The target is a PemK/MazF family toxin from a type II toxin-antitoxin system of Actinomycetes.

Target sequence: MPRYGEIWTVGHPADPEILPRVPHLVISGDLYNDAGLGAIVVEIDPNQLRAPELHQPIPGLGTAMLDRLAWYPQNWLREHVGELPDERHDEITRLVRNLIGNA

Starting nanobody, numbered sequentially along the chain: QVQLQESGGGLVQAGGSLRLSCAASGSVSNIYLMGWYRQAPGKEREFVATIFGGNLPDYADSVKGRFTISRDNAKNTVYLQMNSLKPEDTAVYYCAVRLSSDVGVFRSPLYWGQGTQVTVSS

Computed backbone of the complex, before any changes:
């Protein structure tokens, strides 16, 4: 079961060429995640540029692109490869919420 | 425009090892993903291994524990170390590269090499 703040590779279970197996950060809450339907994630890019309100560093991997939200079924989450440290959870949640609503 | 040059294929006995190499040249400043795919005669091309940003490998279940992907970021070269080879590993192995894109990972360009033959005899 994916958890908030975990980093998973995402890949289409039937056709790996359509969706390369690339890391995403889980930003959906664990009540939703535990339902076993899907996960809400953001893309990680190894070539991050600028805009720290949108692009948050993930040491060793690249940058979480908080403005590149996606939903995937949980069987597309292939491998657990890392996690966001607990002390970053509140700030990441705040930044994502600022993108979704009119704050 | 990215050009890919593969090398290292050949004939090997079951249980043996090979190391494939793929050098990327041209517009290589924004490589997102490098990897290896393979196609056996009469089968669809299948995923073998990828490496994200040079640090995060991913593998097909059929090769986990036997194959190791790595990347030399300075040379923009990806390697596939293939150990404990089996006859079912016989295929043409293709290098593949995906570049970063501002339109998301699904729309970024995918570039392919011409392939290198790996034949594992029993």
């Amino acid at each position: 079961m994916p958890r908030y703040g975990e980093i998973w590779t995402v890949g289409h279970p039937a056709d790996p060429e359509i969706l390369p197996r690339v890391p995403h950060l889980v930003i959906s809450g664990d009540l939703y995640n535990d339902a076993g339907l899907g996960a809400i994630v953001v893309e990680i890019d190894p070539n991050q540029l600028r805009a720290p309100e949108l692009h948050q560093p993930i040491p060793g991997l690249g940058t979480a692109m908080l403005d590149r939200l996606a939903w995937y079924p949980q069987n597309w989450l292939r491998e657990h490869v890392g996690e966001l440290p607990d002390e970053r959870h509140d700030e990441i949640t705040r930044l994502v919420r600022n993108l979704i609503g009119n704050a | 425009q990215v050009q890919l040059q593969e090398s290292g294929g050949g004939l090997v006995q079951a249980g043996g090892s090979l190391r494939l190499s793929c050098a990327a040249s041209g517009s290589v400043s924004n490589i997102y993903l490098m990897g290896w795919y393979r196609q056996a005669p009469g089968k669809e091309r299948e995923f073998v291994a990828t490496i994200f940003g040079g640090n995060l490998p991913d593998y097909a279940d059929s090769v986990k524990g036997r194959f190791t992907i790595s990347r030399d970021n300075a040379k923009n070269t990806v390697y596939l170390q293939m150990n404990s080879l089996k006859p079912e590993d016989t295929a043409v192995y293709y290098c593949a590269v995906r570049l970063s894109s501002d339109v998301g990972v699904f729309r970024s360009p995918l570039y392919w090499g011409q392939g290198t033959q790996v034949t594992v005899s029993s």

Every structure and binding effect described here is computed rather than measured.

What happens when the binder takes Y to W at position 32 and L to I at position 56? Y32 rests on the target's V22, D45 and P46 and hydrogen bonds to its I44 backbone, while L56 covers target P23, L61 and V81.

Computed binding goes down sharply, and no reliable pose emerges. A larger ring or a branch near the backbone may fit poorly, but their effects cannot be separated.

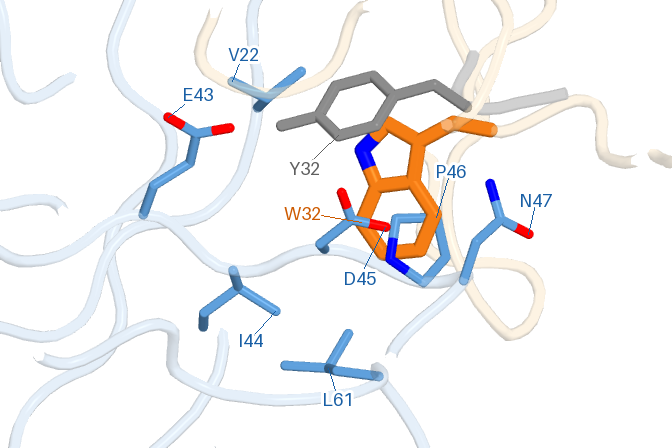
Y to W at position 32 on the earlier pose, with the old side chain gray, the new one orange and target residues, including V22, I44 and P46, blue. Here and below, any dashes link polar atoms that lie close in one sampled model; the text goes by what most predictions agree on, which may be fewer bonds.

How about D to N at position 58 with S to V at position 108? Binder D58 forms a salt bridge with target R21, close to the like-charged E79. S108 has no lasting contact.

The variant is disfavored by the calculation, and its placement is uncertain. Removing the charge may cost more at R21 than it relieves at E79.

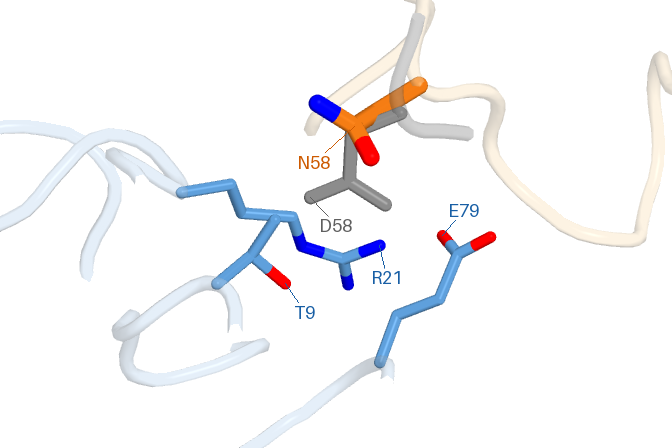
D to N at position 58, near target R21 and E79.

What follows from G to A at position 53 and L to G at position 56? G53 grazes target P46, and L56 sits on the target's P23, L61 and V81.

The pair is expected to reduce affinity greatly and gives no dependable pose. Glycine probably leaves that hydrophobic patch uncovered, and alanine may crowd the binder's CDR2 loop.

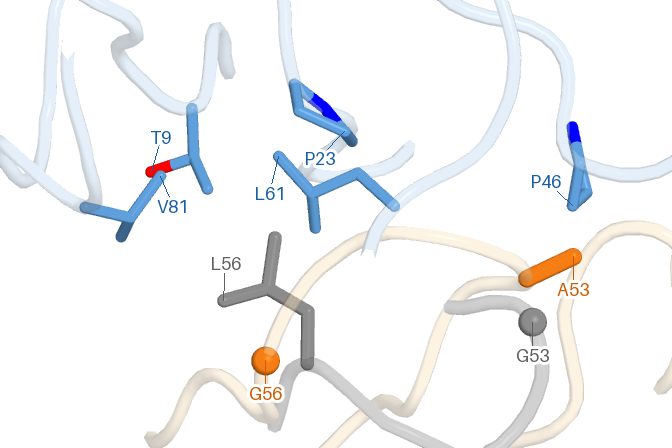
G to A at position 53 and L to G at position 56 on the earlier pose, with target P23, P46, L61 and V81.

What does G to S at position 104 do, where the binder's CDR3 loop brushes target E43?

Computed binding goes up, and this becomes the working design. The serine lightly touches target E43 and R68, while binder D102 gains a backbone hydrogen bond to R68. Serine may steady the loop in a shape that allows this bond.

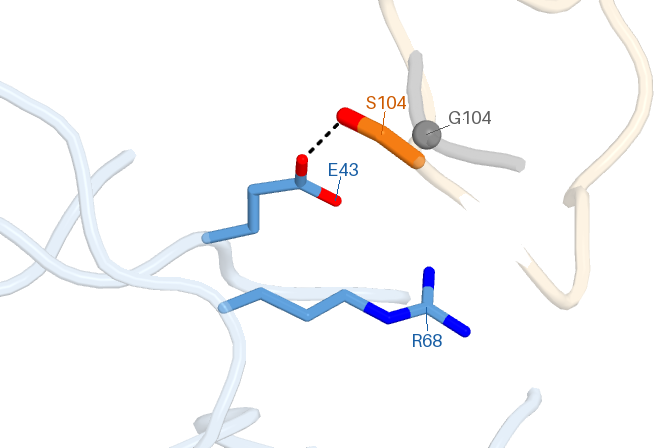
G to S at position 104, beside target E43 and R68.

How do L to F at position 56 and D to F at position 102 fare? L56 covers the hydrophobic patch, and D102 has a salt bridge to target R50 besides its bond to R68.

The calculation favors the pair, and both are kept. F56 holds the patch and also reaches target T9, while F102 retains only the backbone bond. Binder Y32 and N55 lose hydrogen bonds to the target backbone. Broader packing by F56 may outweigh these losses, though its effect is not isolated.

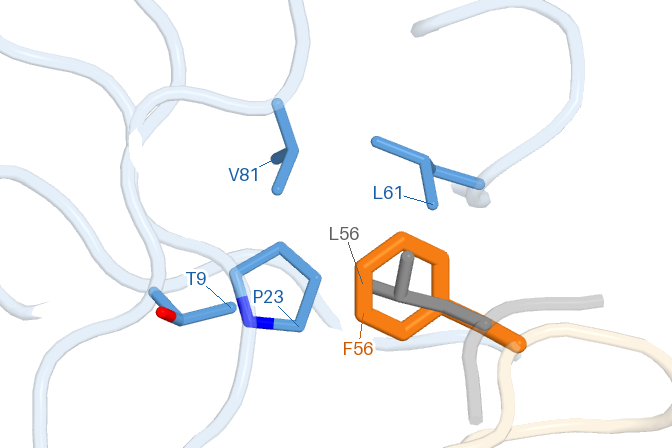
L to F at position 56, against target T9, P23, L61 and V81.

And G to M at position 53, which just reaches target P46?

Computed binding goes down steeply, with no convincing pose. The loop probably lacks room for the side chain or needs glycine's backbone freedom.

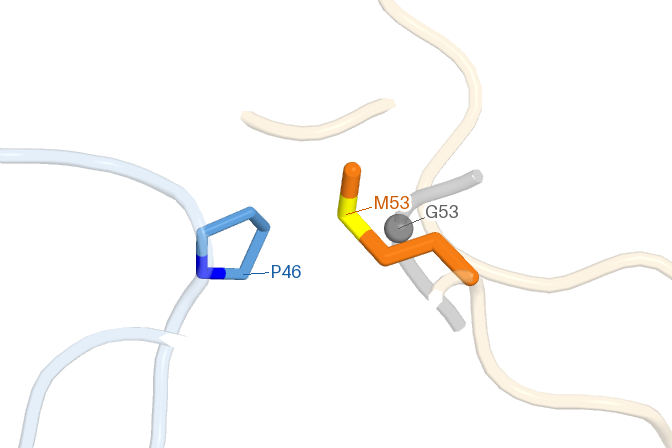
G to M at position 53, next to target P46.

What comes of V to R at position 105 and F to W at position 106? V105 skims target E43, and F106 leans on target Y72.

The variant is expected to reduce affinity. R105 gains a salt bridge to target E43 and hydrogen bonds to H24 and Y72, and W106 meets target L19 and P20. However, binder R45 and R98 lose their links to target E17, which may outweigh the gains.

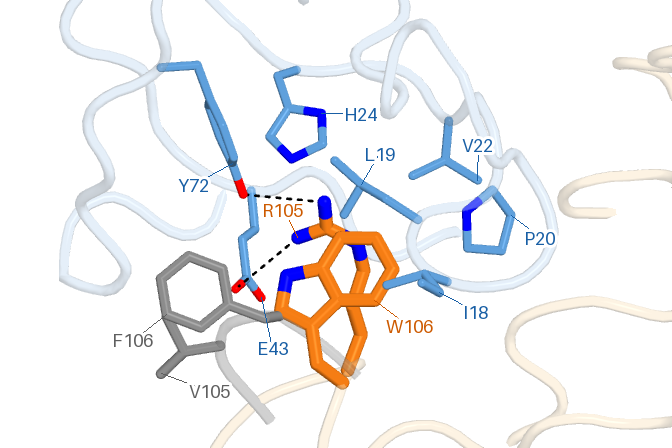
V to R at position 105 and F to W at position 106, among target L19, P20, H24, E43 and Y72.

What about S to G at position 100 with S to Y at position 104? S100 hydrogen bonds to target D45 and N47, while S104 brushes target E43 and R68.

Computed binding goes down. G100 makes no lasting contact, and Y104 only grazes target Y72. Binder Y32 regains its bond, but CDR3 loses hydrogen bonds to target E17 and R68, suggesting a less securely anchored loop.

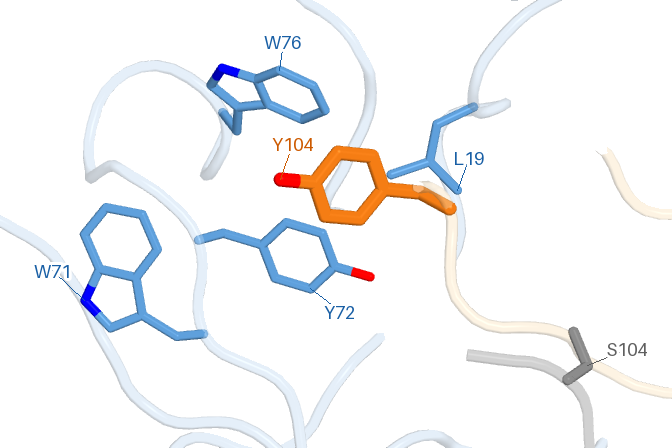
S to Y at position 104, with the old binder laid onto the new pose, near target L19, W71, Y72 and W76.

How does the binder respond to G to P at position 54 and V to G at position 103? G54 has no regular partner, and V103 lightly touches target R68.

These mutations are expected to enhance affinity and join the working design. P54 brushes target P46, and G103 target E43 and R68. Binder Y37 and L110 now meet target P16, and binder F47 moves from P16 to R21, while Y37 and R45 release target E17. Altered loop flexibility may let the binder settle differently.

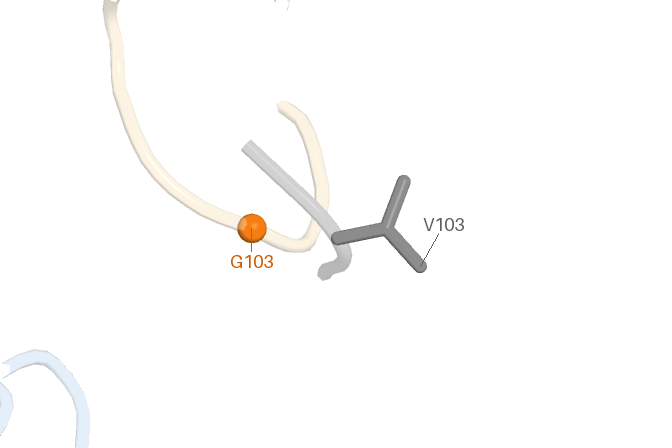
V to G at position 103, with no target residue close enough to draw.

What is the effect of N to Y at position 55 and F to W at position 102? N55 skims target G60, and F102 lies against target R50.

The calculation strongly disfavors this variant. Y55 settles on target G60 and L61, but W102 leaves R50 and merely grazes R68, and binder L110 loses contact with target E17. These changes do not clearly explain so large a drop.

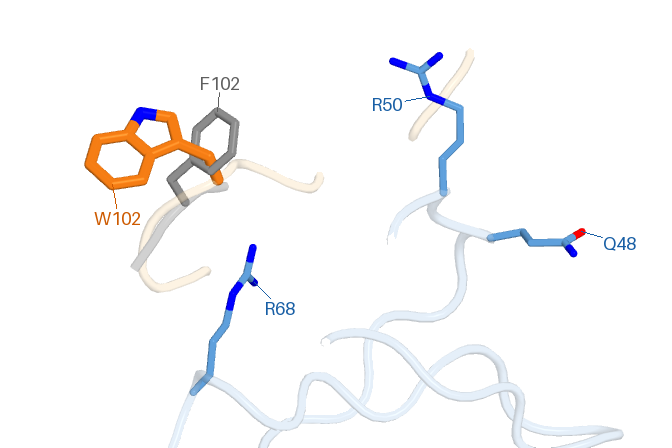
F to W at position 102, near target Q48, R50 and R68.

Where do L to I at position 33 and G to A at position 53 lead? L33 rests on target P20 and V22, and G53 borders target P46.

Computed binding goes down markedly. The pose shifts, putting I33 on target L19 and A53 on target L61, and framework packing on target P16 and R21 is lost. This again fits a need for glycine at 53, although isoleucine may contribute.

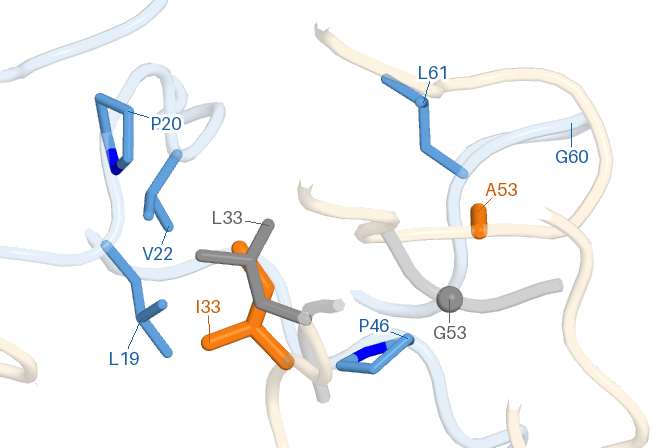
L to I at position 33 and G to A at position 53, with target L19, P20, V22, P46 and L61.

What happens with Y to W at position 59 and F to G at position 106? Y59 grazes target R21, while F106 contacts target I18, L19 and Y72.

Computed binding is essentially unchanged, and neither mutation is kept. W59 still grazes R21, and G106 has no steady partner. The ring at 106 apparently contributes less than its contacts suggest.

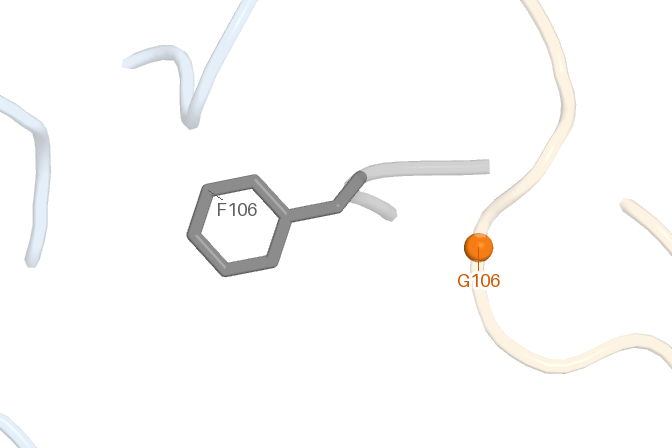
F to G at position 106, with the old binder laid onto the new pose and no target residue near enough to draw.

How does F to D at position 102 combine with S to V at position 108? F102 lies on target R50, and S108 has no regular contact.

Computed binding goes up, and both mutations are carried forward. Neither new residue touches the target consistently. Binder Y32 recovers its hydrogen bond to target I44, while binder S101 loses one to target R68. The contacts leave the gain unexplained, though loop shape may be involved.

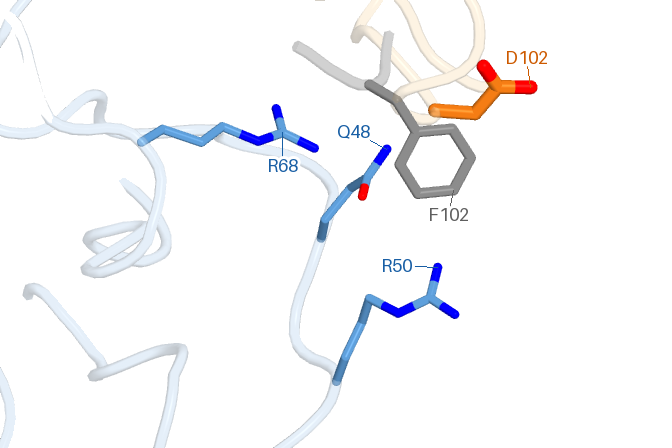
F to D at position 102, near target Q48, R50 and R68.

What of Y to Q at position 32 and S to L at position 100? Y32 covers target V22, D45 and P46 and bonds to I44, while S100 bonds to target D45 and N47.

The variant is expected to reduce affinity severely and has no trustworthy pose. Losing both the ring and the small hydroxyl side chain plausibly undoes the hold on this stretch of the target.

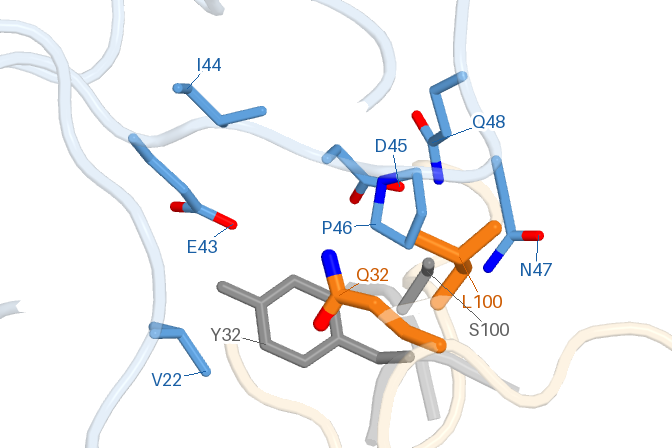
Y to Q at position 32 and S to L at position 100 on the earlier pose, with target V22, I44, D45, P46 and N47.

How do F to N at position 52 and F to I at position 56 play out? F52 spans target V22, P23, I44, D45, P46 and L61, and F56 covers target P23, L61 and V81.

The pair is heavily disfavored by the calculation, which cannot place the binder reliably. The smaller side chains probably cover too little of this largely nonpolar surface.

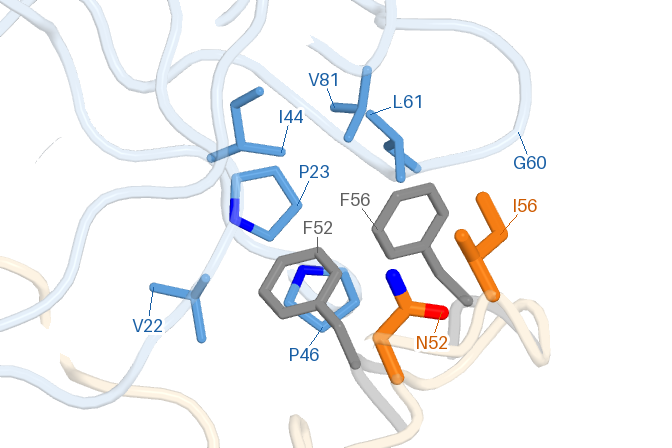
F to N at position 52 and F to I at position 56 on the earlier pose, with target V22, P23, P46, L61 and V81.

What does F to L at position 52 do alone, on that same surface?

Computed binding goes down sharply, again without a settled pose. Leucine is also hydrophobic, so the ring's size and flat shape seem to matter.

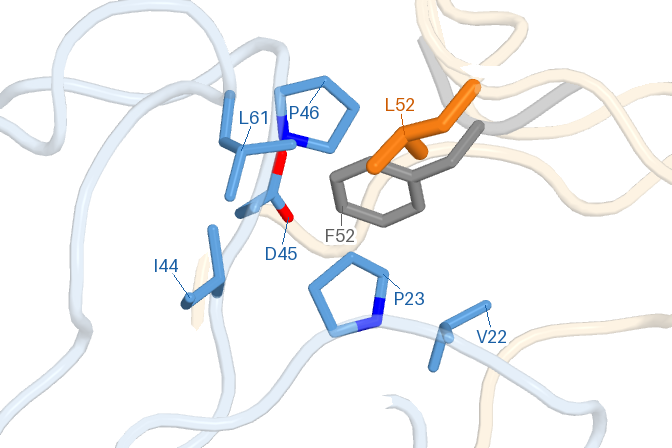
F to L at position 52 on the earlier pose, with target V22, P23, I44, P46 and L61.

What results from L to F at position 33 and S to W at position 101? L33 sits on target P20 and V22, and S101 makes a backbone hydrogen bond to target Q48.

The calculation disfavors the variant. F33 keeps the same partners, while W101 trades the Q48 bond for packing against target R68. The lost bond or the added bulk could be responsible.

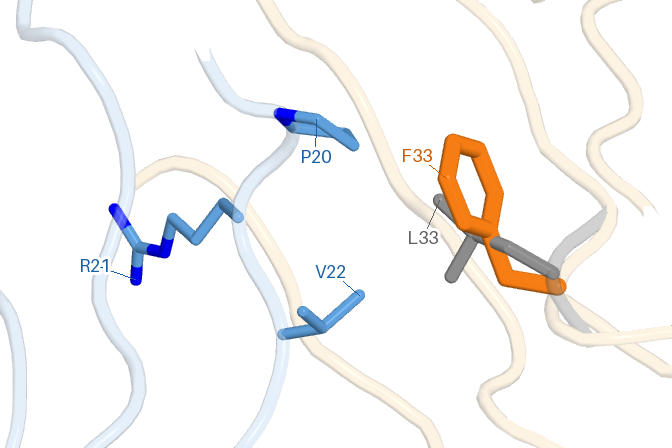
L to F at position 33, beside target P20, R21 and V22.

The best design overall differs from the start by P54, F56, G103, S104 and V108, with position 102 back to D. Its computed binding is far better than the start's, and its interface is predicted with confidence.

Final sequence: QVQLQESGGGLVQAGGSLRLSCAASGSVSNIYLMGWYRQAPGKEREFVATIFGPNFPDYADSVKGRFTISRDNAKNTVYLQMNSLKPEDTAVYYCAVRLSSDGSVFRVPLYWGQGTQVTVSS

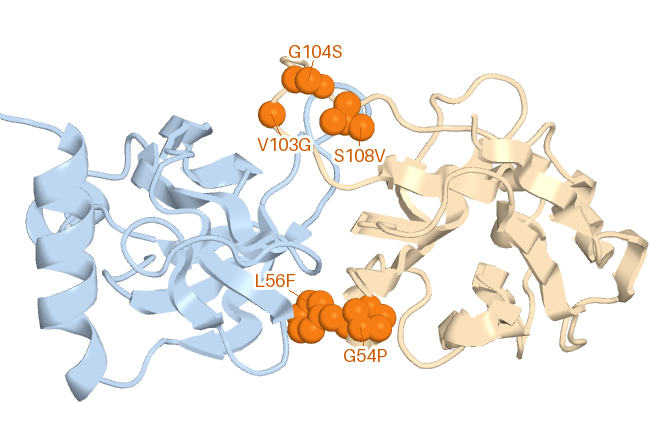
The final complex, with the target pale blue, the binder pale orange and side chains that differ from the start as orange spheres.

What does this target want from a binder?

The predictions favor aromatic rings on its nonpolar surface: binder Y32 and F52 over target V22 and I44 to P46, and F56 over target P23, L61 and V81, with binder L33 on target P20 and V22. Around these, they favor a small hydroxyl side chain at 100 for target D45 and N47, and an acid at 58 for target R21. The framework adds Y37 and W112 on target P16, and a salt bridge from K64 to target E79.

In the loops, the calculation prefers glycine at 53, serine at 104, P54 together with G103, and D102 together with V108. It argues against adding a side chain at 53 or removing the ring at 52. Paired mutations also suggest avoiding extra bulk in CDR3, where new contacts tend to come at the expense of existing ones.